Fitting a minibinder to a bacterial AMP-dependent synthetase/ligase domain-containing protein

This site poses a problem of mixed chemistry. Leucines, phenylalanines and tyrosines form a broad, oily surface, bordered by charged side chains and exposed backbone. A binder must cover the oily part without burying polar groups that have no partner.

The target sequence is: MAFEERKSVATLVGLLRKRADDLADHHAFIFLVDGETEARELTYGELDRRARAIAAWLQSLGARGERAILLYPPGLDYIAAFFGCLYADVVAVPAYPPQRKRTLGRLRAVLADSGATIALTTANVRAGVDRLCRHDSGIDEFRKVQWIETDALPKSIESTWQTPSVRWG

The starting binder, 71 residues long, is: MIELDFPLRFLRIDPEEALRHVRELLDVFRNLLKEEGLTEEEFEEFEEKFLENMYADKNGDFRIRYTFRRN

Folding the sequences together gives this model.
């Protein structure tokens, strides 16, 4: 398929890129900390930049078409990771971080059943998972995936993102 | 025309937790689509389909496919 004559067709990736170009400082998402008084905001420009950074890292791993666990509570890091997967053509599999050893088995089962090769999370969530596993060695499912702390990626990597190829079936 | 066509998989997730993640995604989608002139009725139809697919997929894979025409 050799030509691009679908300019009237917009995708989520295309829409976010367009908003980051023309309405960069407008909010894409507002998260209410504590549910009442404090708000945290993610602008279109910031969401685009974070999505590009995550996608660039995924691209460096050759992750196109792979499944990635998104291990986050609700919030800005989760939203950025979701769009990062879209920017990299990676299938997002959201999962809730385990808070207790009892729910650790659920994460283990998701990893076993999902076919995921990658787990996206934050440094804090990863540390929590590690603490829950400290007295239960040998969880093979956690060792078989590549863990990526998306809040610790170098900012400079966002410039290496490559727009996905146009696919025409 | 706007095509929302992407895979998303919820697997072994508590429904209440899933809804929290979904509501955040829908908020972002609403903002993006509002700038493209989507009516509230059109977004509510998309939202309903999204939620139905999220809970109905027995094999754990679902895909959001939705097309809006804009000329």
């Amino acid at each position: 398929m050799a030509f691009e004559e679908r300019k009237s067709v917009a995708t989520l990736v295309g829409l976010l890129r367009k908003r980051a170009d023309d309405l960069a400082d407008h909010h894409a998402f507002i998260f209410l900390v504590d549910g009442e008084t404090e708000a945290r905001e993610l602008t279109y420009g910031e969401l685009d930049r974070r999505a590009r950074a995550i996608a660039a890292w995924l691209q460096s791993l050759g992750a196109r078409g792979e499944r990635a666990i998104l291990l986050y509570p609700p919030g800005l890091d989760y939203i950025a990771a979701f769009f990062g997967c879209l920017y990299a053509d990676v299938v997002a599999v959201p999962a809730y971080p385990p808070q207790r050893k009892r729910t650790l088995g659920r994460l283990r089962a998701v990893l076993a059943d999902s076919g995921a090769t990658i787990a996206l999370t934050t440094a804090n969530v990863r540390a929590g998972v590690d603490r829950l596993c400290r007295h239960d060695s040998g969880i093979d499912e956690f060792r078989k995936v590549q863990w990526i702390e998306t809040d610790a990626l170098p900012k400079s990597i966002e410039s290496t993102w490559q727009t996905p190829s146009v696919r025409w079936g | 025309m706007i095509e929302l066509d992407f895979p998303l998989r919820f697997l072994r997730i508590d429904p209440e937790e899933a809804l929290r993640h979904v509501r955040e995604l829908l908020d972002v989608f609403r903002n993006l689509l509002k700038e493209e002139g989507l009516t509230e009725e059109e977004f509510e139809e998309f939202e309903e389909k999204f939620l139905e697919n999220m809970y109905a997929d027995k094999n754990g894979d679902f895909r959001i496919r939705y097309t809006f025409r804009r000329n």

All structures here are models, and every binding outcome is a prediction drawn from them, not a measurement. Each candidate changes the parent, meaning the best design so far, and is compared with it. Changed residues always belong to the binder.

The first candidate, Arg12Gly with Glu24Ala, is a predicted regression from the parent. Arg12, in a loop, forms a salt bridge with target Asp113 and lies against Ala109 and Val110; glycine holds none of these. On the first helix, alanine gives up Glu24's hydrogen bond to the target's Gly75 backbone. Either loss could matter.

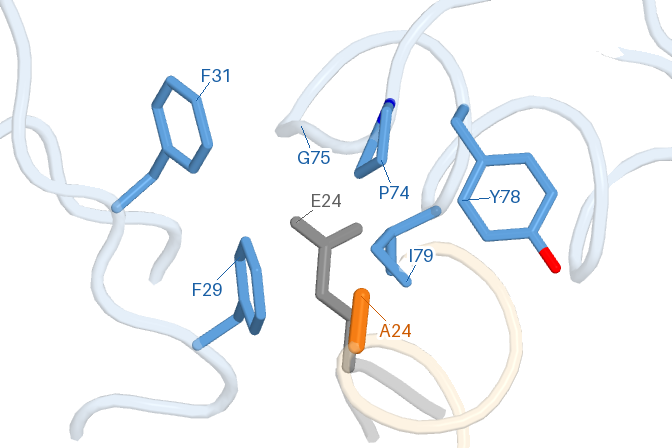
Glu24Ala near target Phe29, Pro74, Gly75 and Tyr78, with the old side chain gray, the new one orange and target residues blue. These views use one predicted model apiece and draw its polar contacts as dashes; the discussion ignores those that don't recur across predictions.

Leu25Asn with Asn31Pro is predicted to reduce binding sharply. The model cannot place this candidate reliably, so explanations are inferences. Asparagine puts a polar amide where Leu25 meets target Tyr78 and Phe82, and proline may distort the helix.

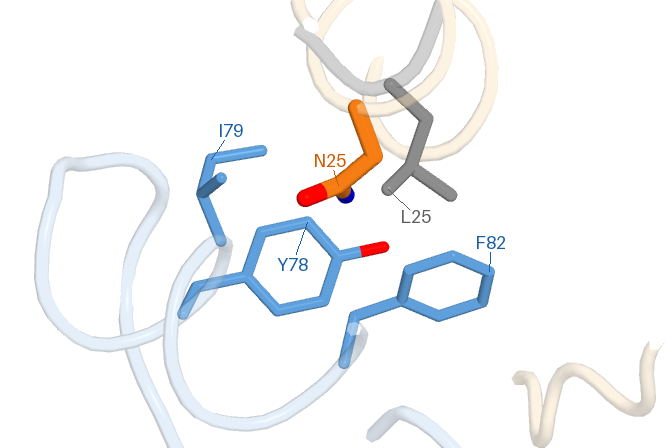
Leu25Asn, overlaid on the parent's pose, near target Tyr78, Ile79 and Phe82.

For Glu17Asp with Glu24Lys, the predicted call is much weaker binding. Aspartate keeps the charge but is shorter, and the helix loses its salt bridge to target Arg106. Lys24 retains target Pro74 but loses Phe29, Ile79 and the Gly75 hydrogen bond.

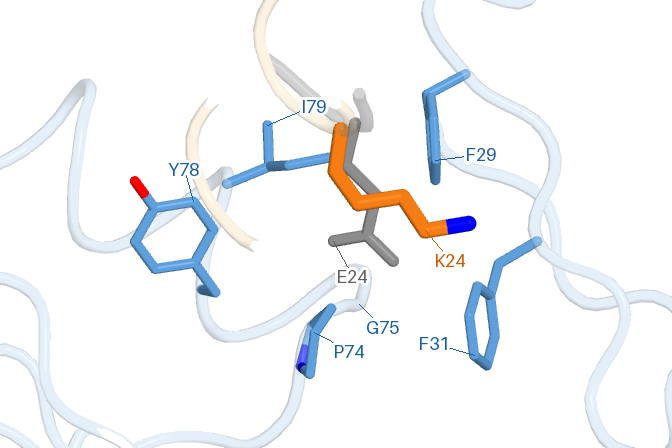
Glu24Lys near target Phe29, Pro74, Gly75 and Ile79.

Once Glu17Trp is made, the binder is expected to grip far more loosely. Tryptophan spreads over target Pro73, Pro74, Tyr96 and Pro97, but the Arg106 salt bridge goes and the binder shifts, losing contacts near its N-terminus. Extra local surface apparently does not repay those costs.

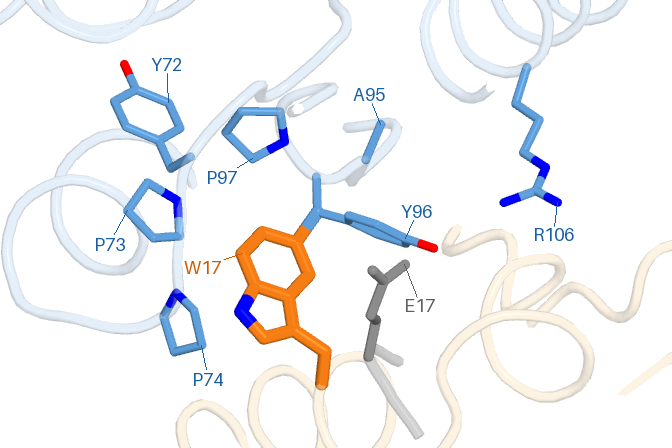
Glu17Trp near target Pro73, Pro74, Tyr96, Pro97 and Arg106.

Asp27Phe with Asn31Phe is a large predicted regression. The ring at 27 leaves target Phe29 for Ile30 and Phe31, while the ring at 31 meets target Phe29 and loses the hydrogen bonds to Ala28 and Tyr44. Distant contacts rearrange too, suggesting that the added bulk disturbs how the binder sits.

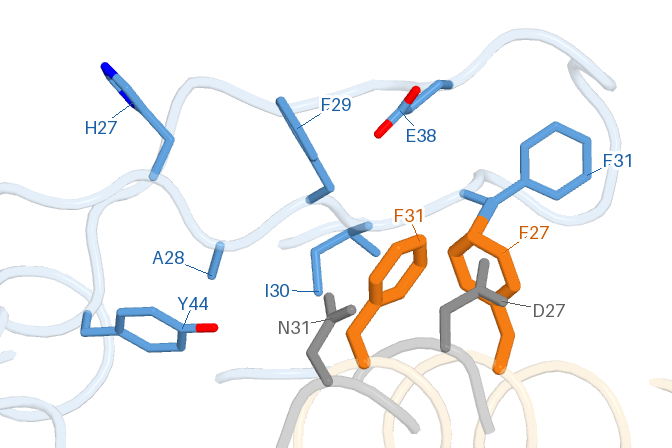
Asn31Phe and Asp27Phe near target Ala28, Phe29, Ile30, Phe31 and Tyr44.

Pro7Leu with His21Phe is predicted to improve binding. Leu7, on the first strand, meets target Val91 as proline does. Phe21 gives up histidine's hydrogen bond to the target's Tyr72 backbone, keeps Pro74, Tyr78 and Tyr96, and adds Pro94 and Ala95. A nonpolar ring plausibly suits this pocket, though neither change is tested alone. Both carry forward.

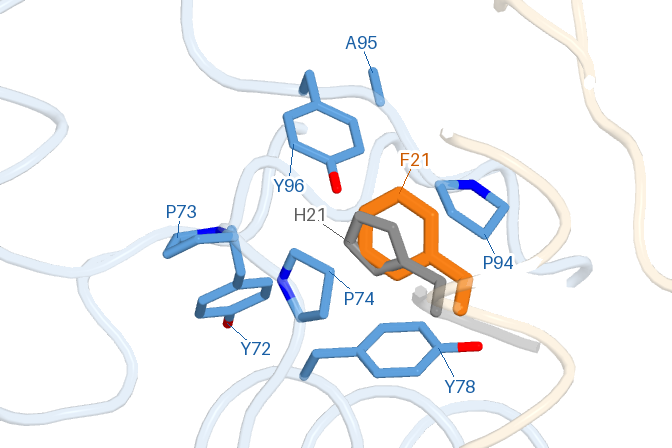
His21Phe among target Pro74, Tyr78, Pro94, Ala95 and Tyr96.

For Asp61Glu, the predicted call is a large loss of binding. In this parent, Asp61 on the second strand has no lasting contact with the target, and the candidate yields no trustworthy bound structure. The contacts do not explain this.

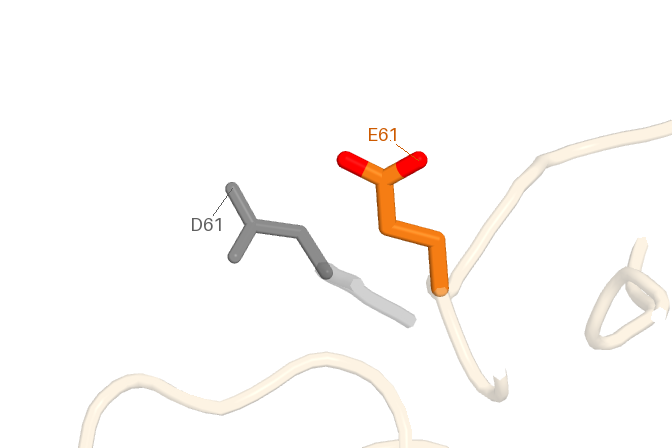
Asp61Glu, overlaid on the parent's pose, with no target residue near enough to draw.

With Phe6Tyr and Leu32Ile, the binder is expected to hold far more loosely, and its placement is uncertain. Tyrosine brings a hydroxyl to Phe6's oily contact with target Leu12 and Phe82. Isoleucine branches closer to the backbone than Leu32, which fits against target Leu15, Arg19 and Tyr44. Either could spoil the fit.

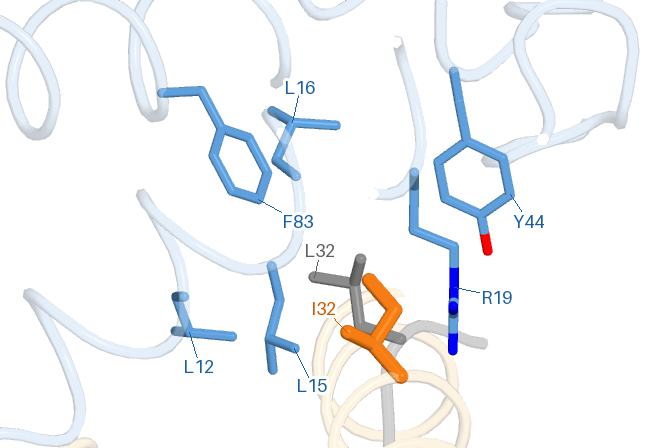
Leu32Ile near target Leu15, Leu16, Arg19 and Tyr44.

Leu25Trp with Leu32Tyr is a large predicted regression, again without a dependable structure. Both leucines already lie against the target, at Tyr78 and Phe82 for one and around Leu15 for the other, so there may be no room for big rings.

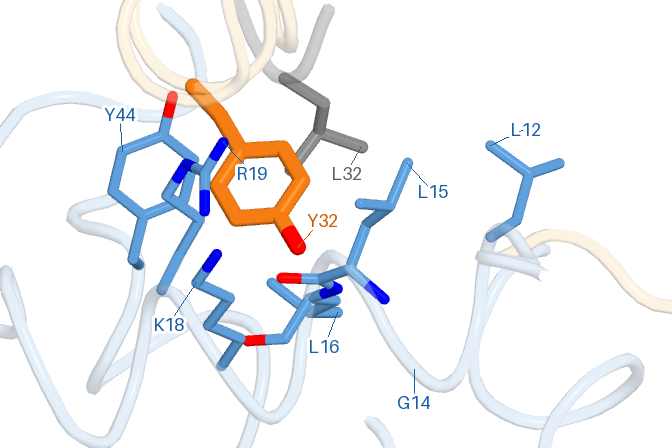
Leu32Tyr, overlaid on the parent's pose, near target Leu15, Leu16, Arg19 and Tyr44.

Leu4Val with Arg65Tyr is predicted to strengthen binding. Val4 keeps the first strand against target Leu12, while position 65, on the second strand, makes no sustained contact before or after. Elsewhere, binder Phe6, Glu24 and Phe29 regain target Leu86, Ile79 and Phe83, respectively. The benefit may be indirect, and both changes enter the parent.

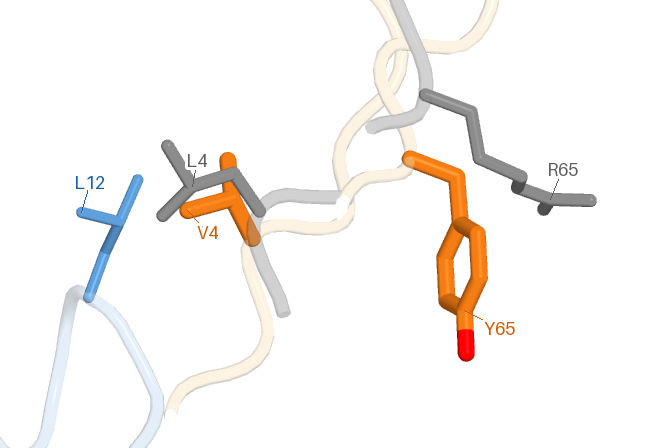
Leu4Val and Arg65Tyr, with target Leu12.

For Glu24Lys with Val28Phe, the predicted call is weaker binding. Phe28 reaches further than valine, to target Leu16, Ala28, Tyr44 and Leu47, but leaves Ile79. Lys24 touches only target Phe31 and again lacks the Gly75 hydrogen bond, which it has no acceptor to make. The ring's own effect cannot be separated out.

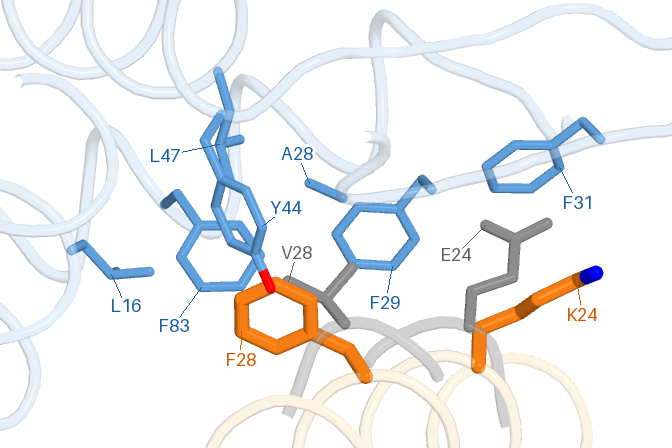
Val28Phe and Glu24Lys near target Leu16, Phe29, Phe31, Tyr44 and Phe83.

Once Asp61Glu is made in the present parent, the binder is expected to grip more tightly. Aspartate only grazes target Arg67 and Val91, whereas the longer glutamate forms a salt bridge with Arg67. The same change fared badly before Val4 and Tyr65 arrived, so its value seems to depend on context or on uncertainty in the model. Glu61 is kept.

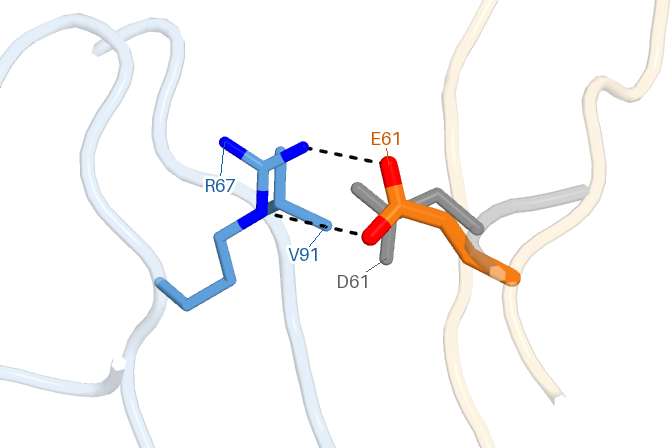
Asp61Glu with target Arg67 and Val91.

Glu24Gln with Leu32His is a large predicted regression. Glutamine preserves the hydrogen bond to target Gly75 but loses Ile79. Histidine stays near target Leu15, Leu16 and Arg19 but loses Phe83. A polar ring in this oily recess is a plausible cost, although the lost charge at 24 may contribute.

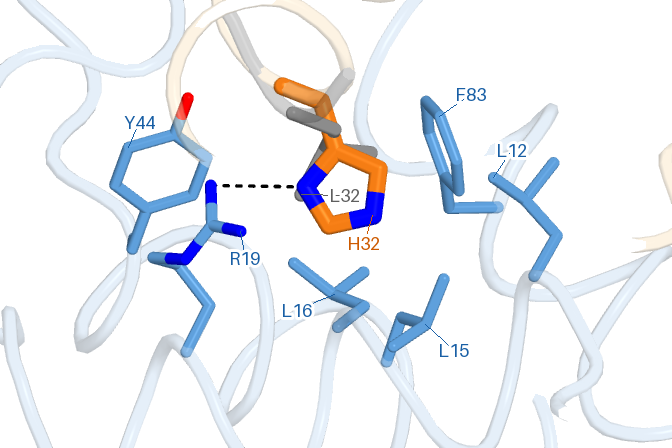
Leu32His near target Leu15, Leu16, Arg19, Tyr44 and Phe83.

Arg20Lys is predicted to do essentially nothing to binding. Both side chains are positive and only brush target Pro74 and Tyr96, so little is exchanged at this edge of the helix. The parent keeps arginine.

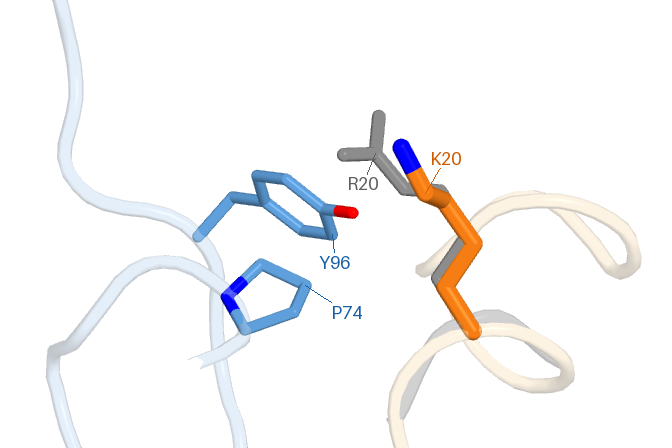
Arg20Lys beside target Pro74 and Tyr96.

For Glu61Tyr, the predicted call is reduced binding. Tyrosine trades the salt bridge to target Arg67 for a glancing contact with Val91. This single change supports the value of an acid here in this parent.

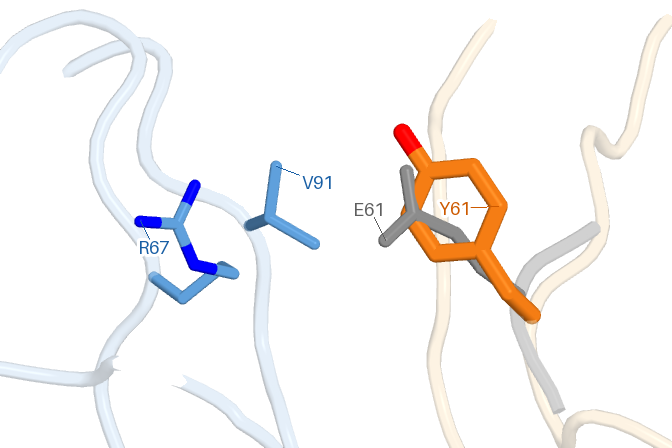
Glu61Tyr with target Arg67 and Val91.

With Asn31Met, the binder is expected to hold about as tightly as the parent. The position's hydrogen bonds to target Arg19, Ala28 and Tyr44 give way to light contact, so they appear dispensable. Their loss alone is therefore unlikely to explain the earlier results with proline and phenylalanine. Asn31 stays.

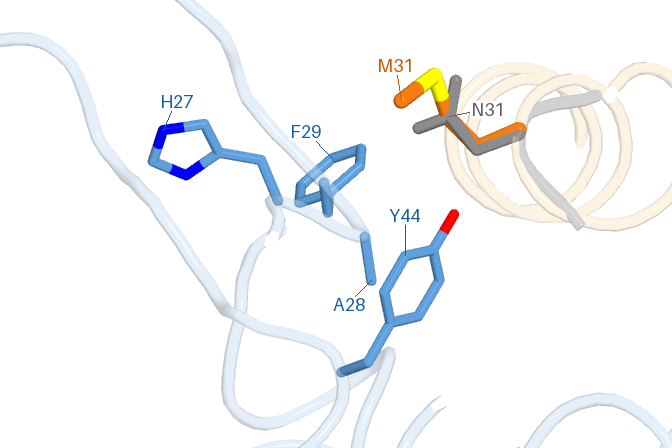
Asn31Met near target His27, Ala28, Phe29 and Tyr44.

Ile2Tyr with Glu61Thr is a large predicted regression. On the first strand, Tyr2 keeps target Leu15 and adds Ala10, but neighboring Met1 loses its backbone hydrogen bond to target Ser8. Threonine, short and neutral, loses the Arg67 salt bridge. Both ends of the change may contribute.

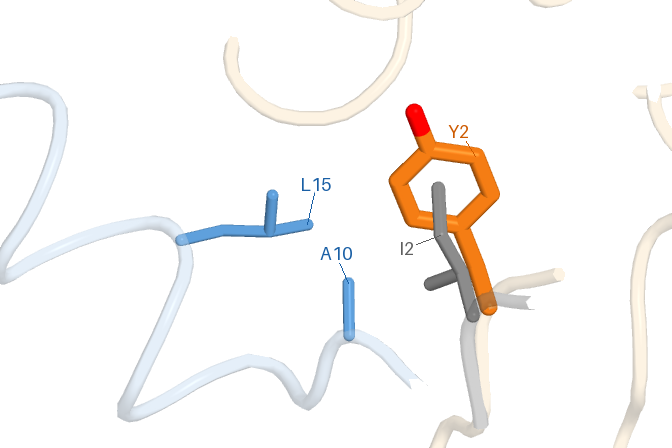
Ile2Tyr beside target Ala10 and Leu15.

Phe21Met with Phe29Tyr is predicted to reduce binding greatly. Methionine loses target Pro94 and Ala95, the same residues that histidine misses. Tyr29 keeps target Leu12 and Phe83 but loses Phe82, perhaps because its hydroxyl is unwelcome among nonpolar side chains.

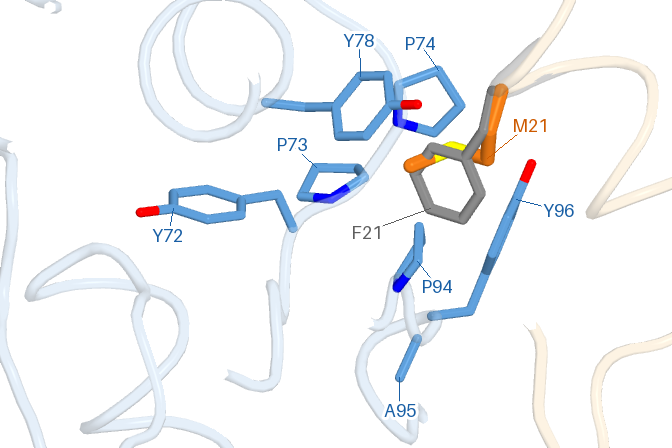
Phe21Met among target Pro74, Tyr78, Pro94, Ala95 and Tyr96.

The best design overall carries Leu4Val, Pro7Leu, His21Phe, Asp61Glu and Arg65Tyr. It is predicted to bind far better than the start, with a confidently modeled interface.

Its sequence is: MIEVDFLLRFLRIDPEEALRFVRELLDVFRNLLKEEGLTEEEFEEFEEKFLENMYADKNGEFRIYYTFRRN

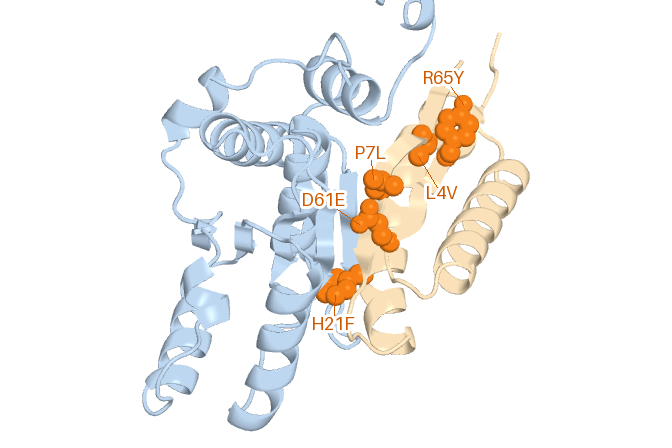
The final complex, with the target pale blue, the binder pale orange and side chains that differ from the start as orange spheres.

The predictions favor a closely fitted nonpolar center. Binder Phe21 fills the pocket around target Tyr78, Pro94 and Tyr96, while Phe6, Leu25, Val28, Phe29 and Leu32 cover the surface around target Leu12, Leu15, Phe82 and Phe83. Candidates that add polarity or bulk here all fare worse, though each carries paired changes. Alongside, binder Met1, Glu3 and Arg9 pair their backbones with the target's.

Around that center, the predictions favor charges with enough reach: binder Glu17 for target Arg106, Arg12 for Asp113 and, depending on context, Glu61 for Arg67. They also favor keeping Glu24 by the target's Gly75 backbone. Position 20 tolerates lysine and position 31 methionine. The changes to avoid are those that shorten or remove the paired charges, put proline in the helix, or add large rings simply to touch more surface.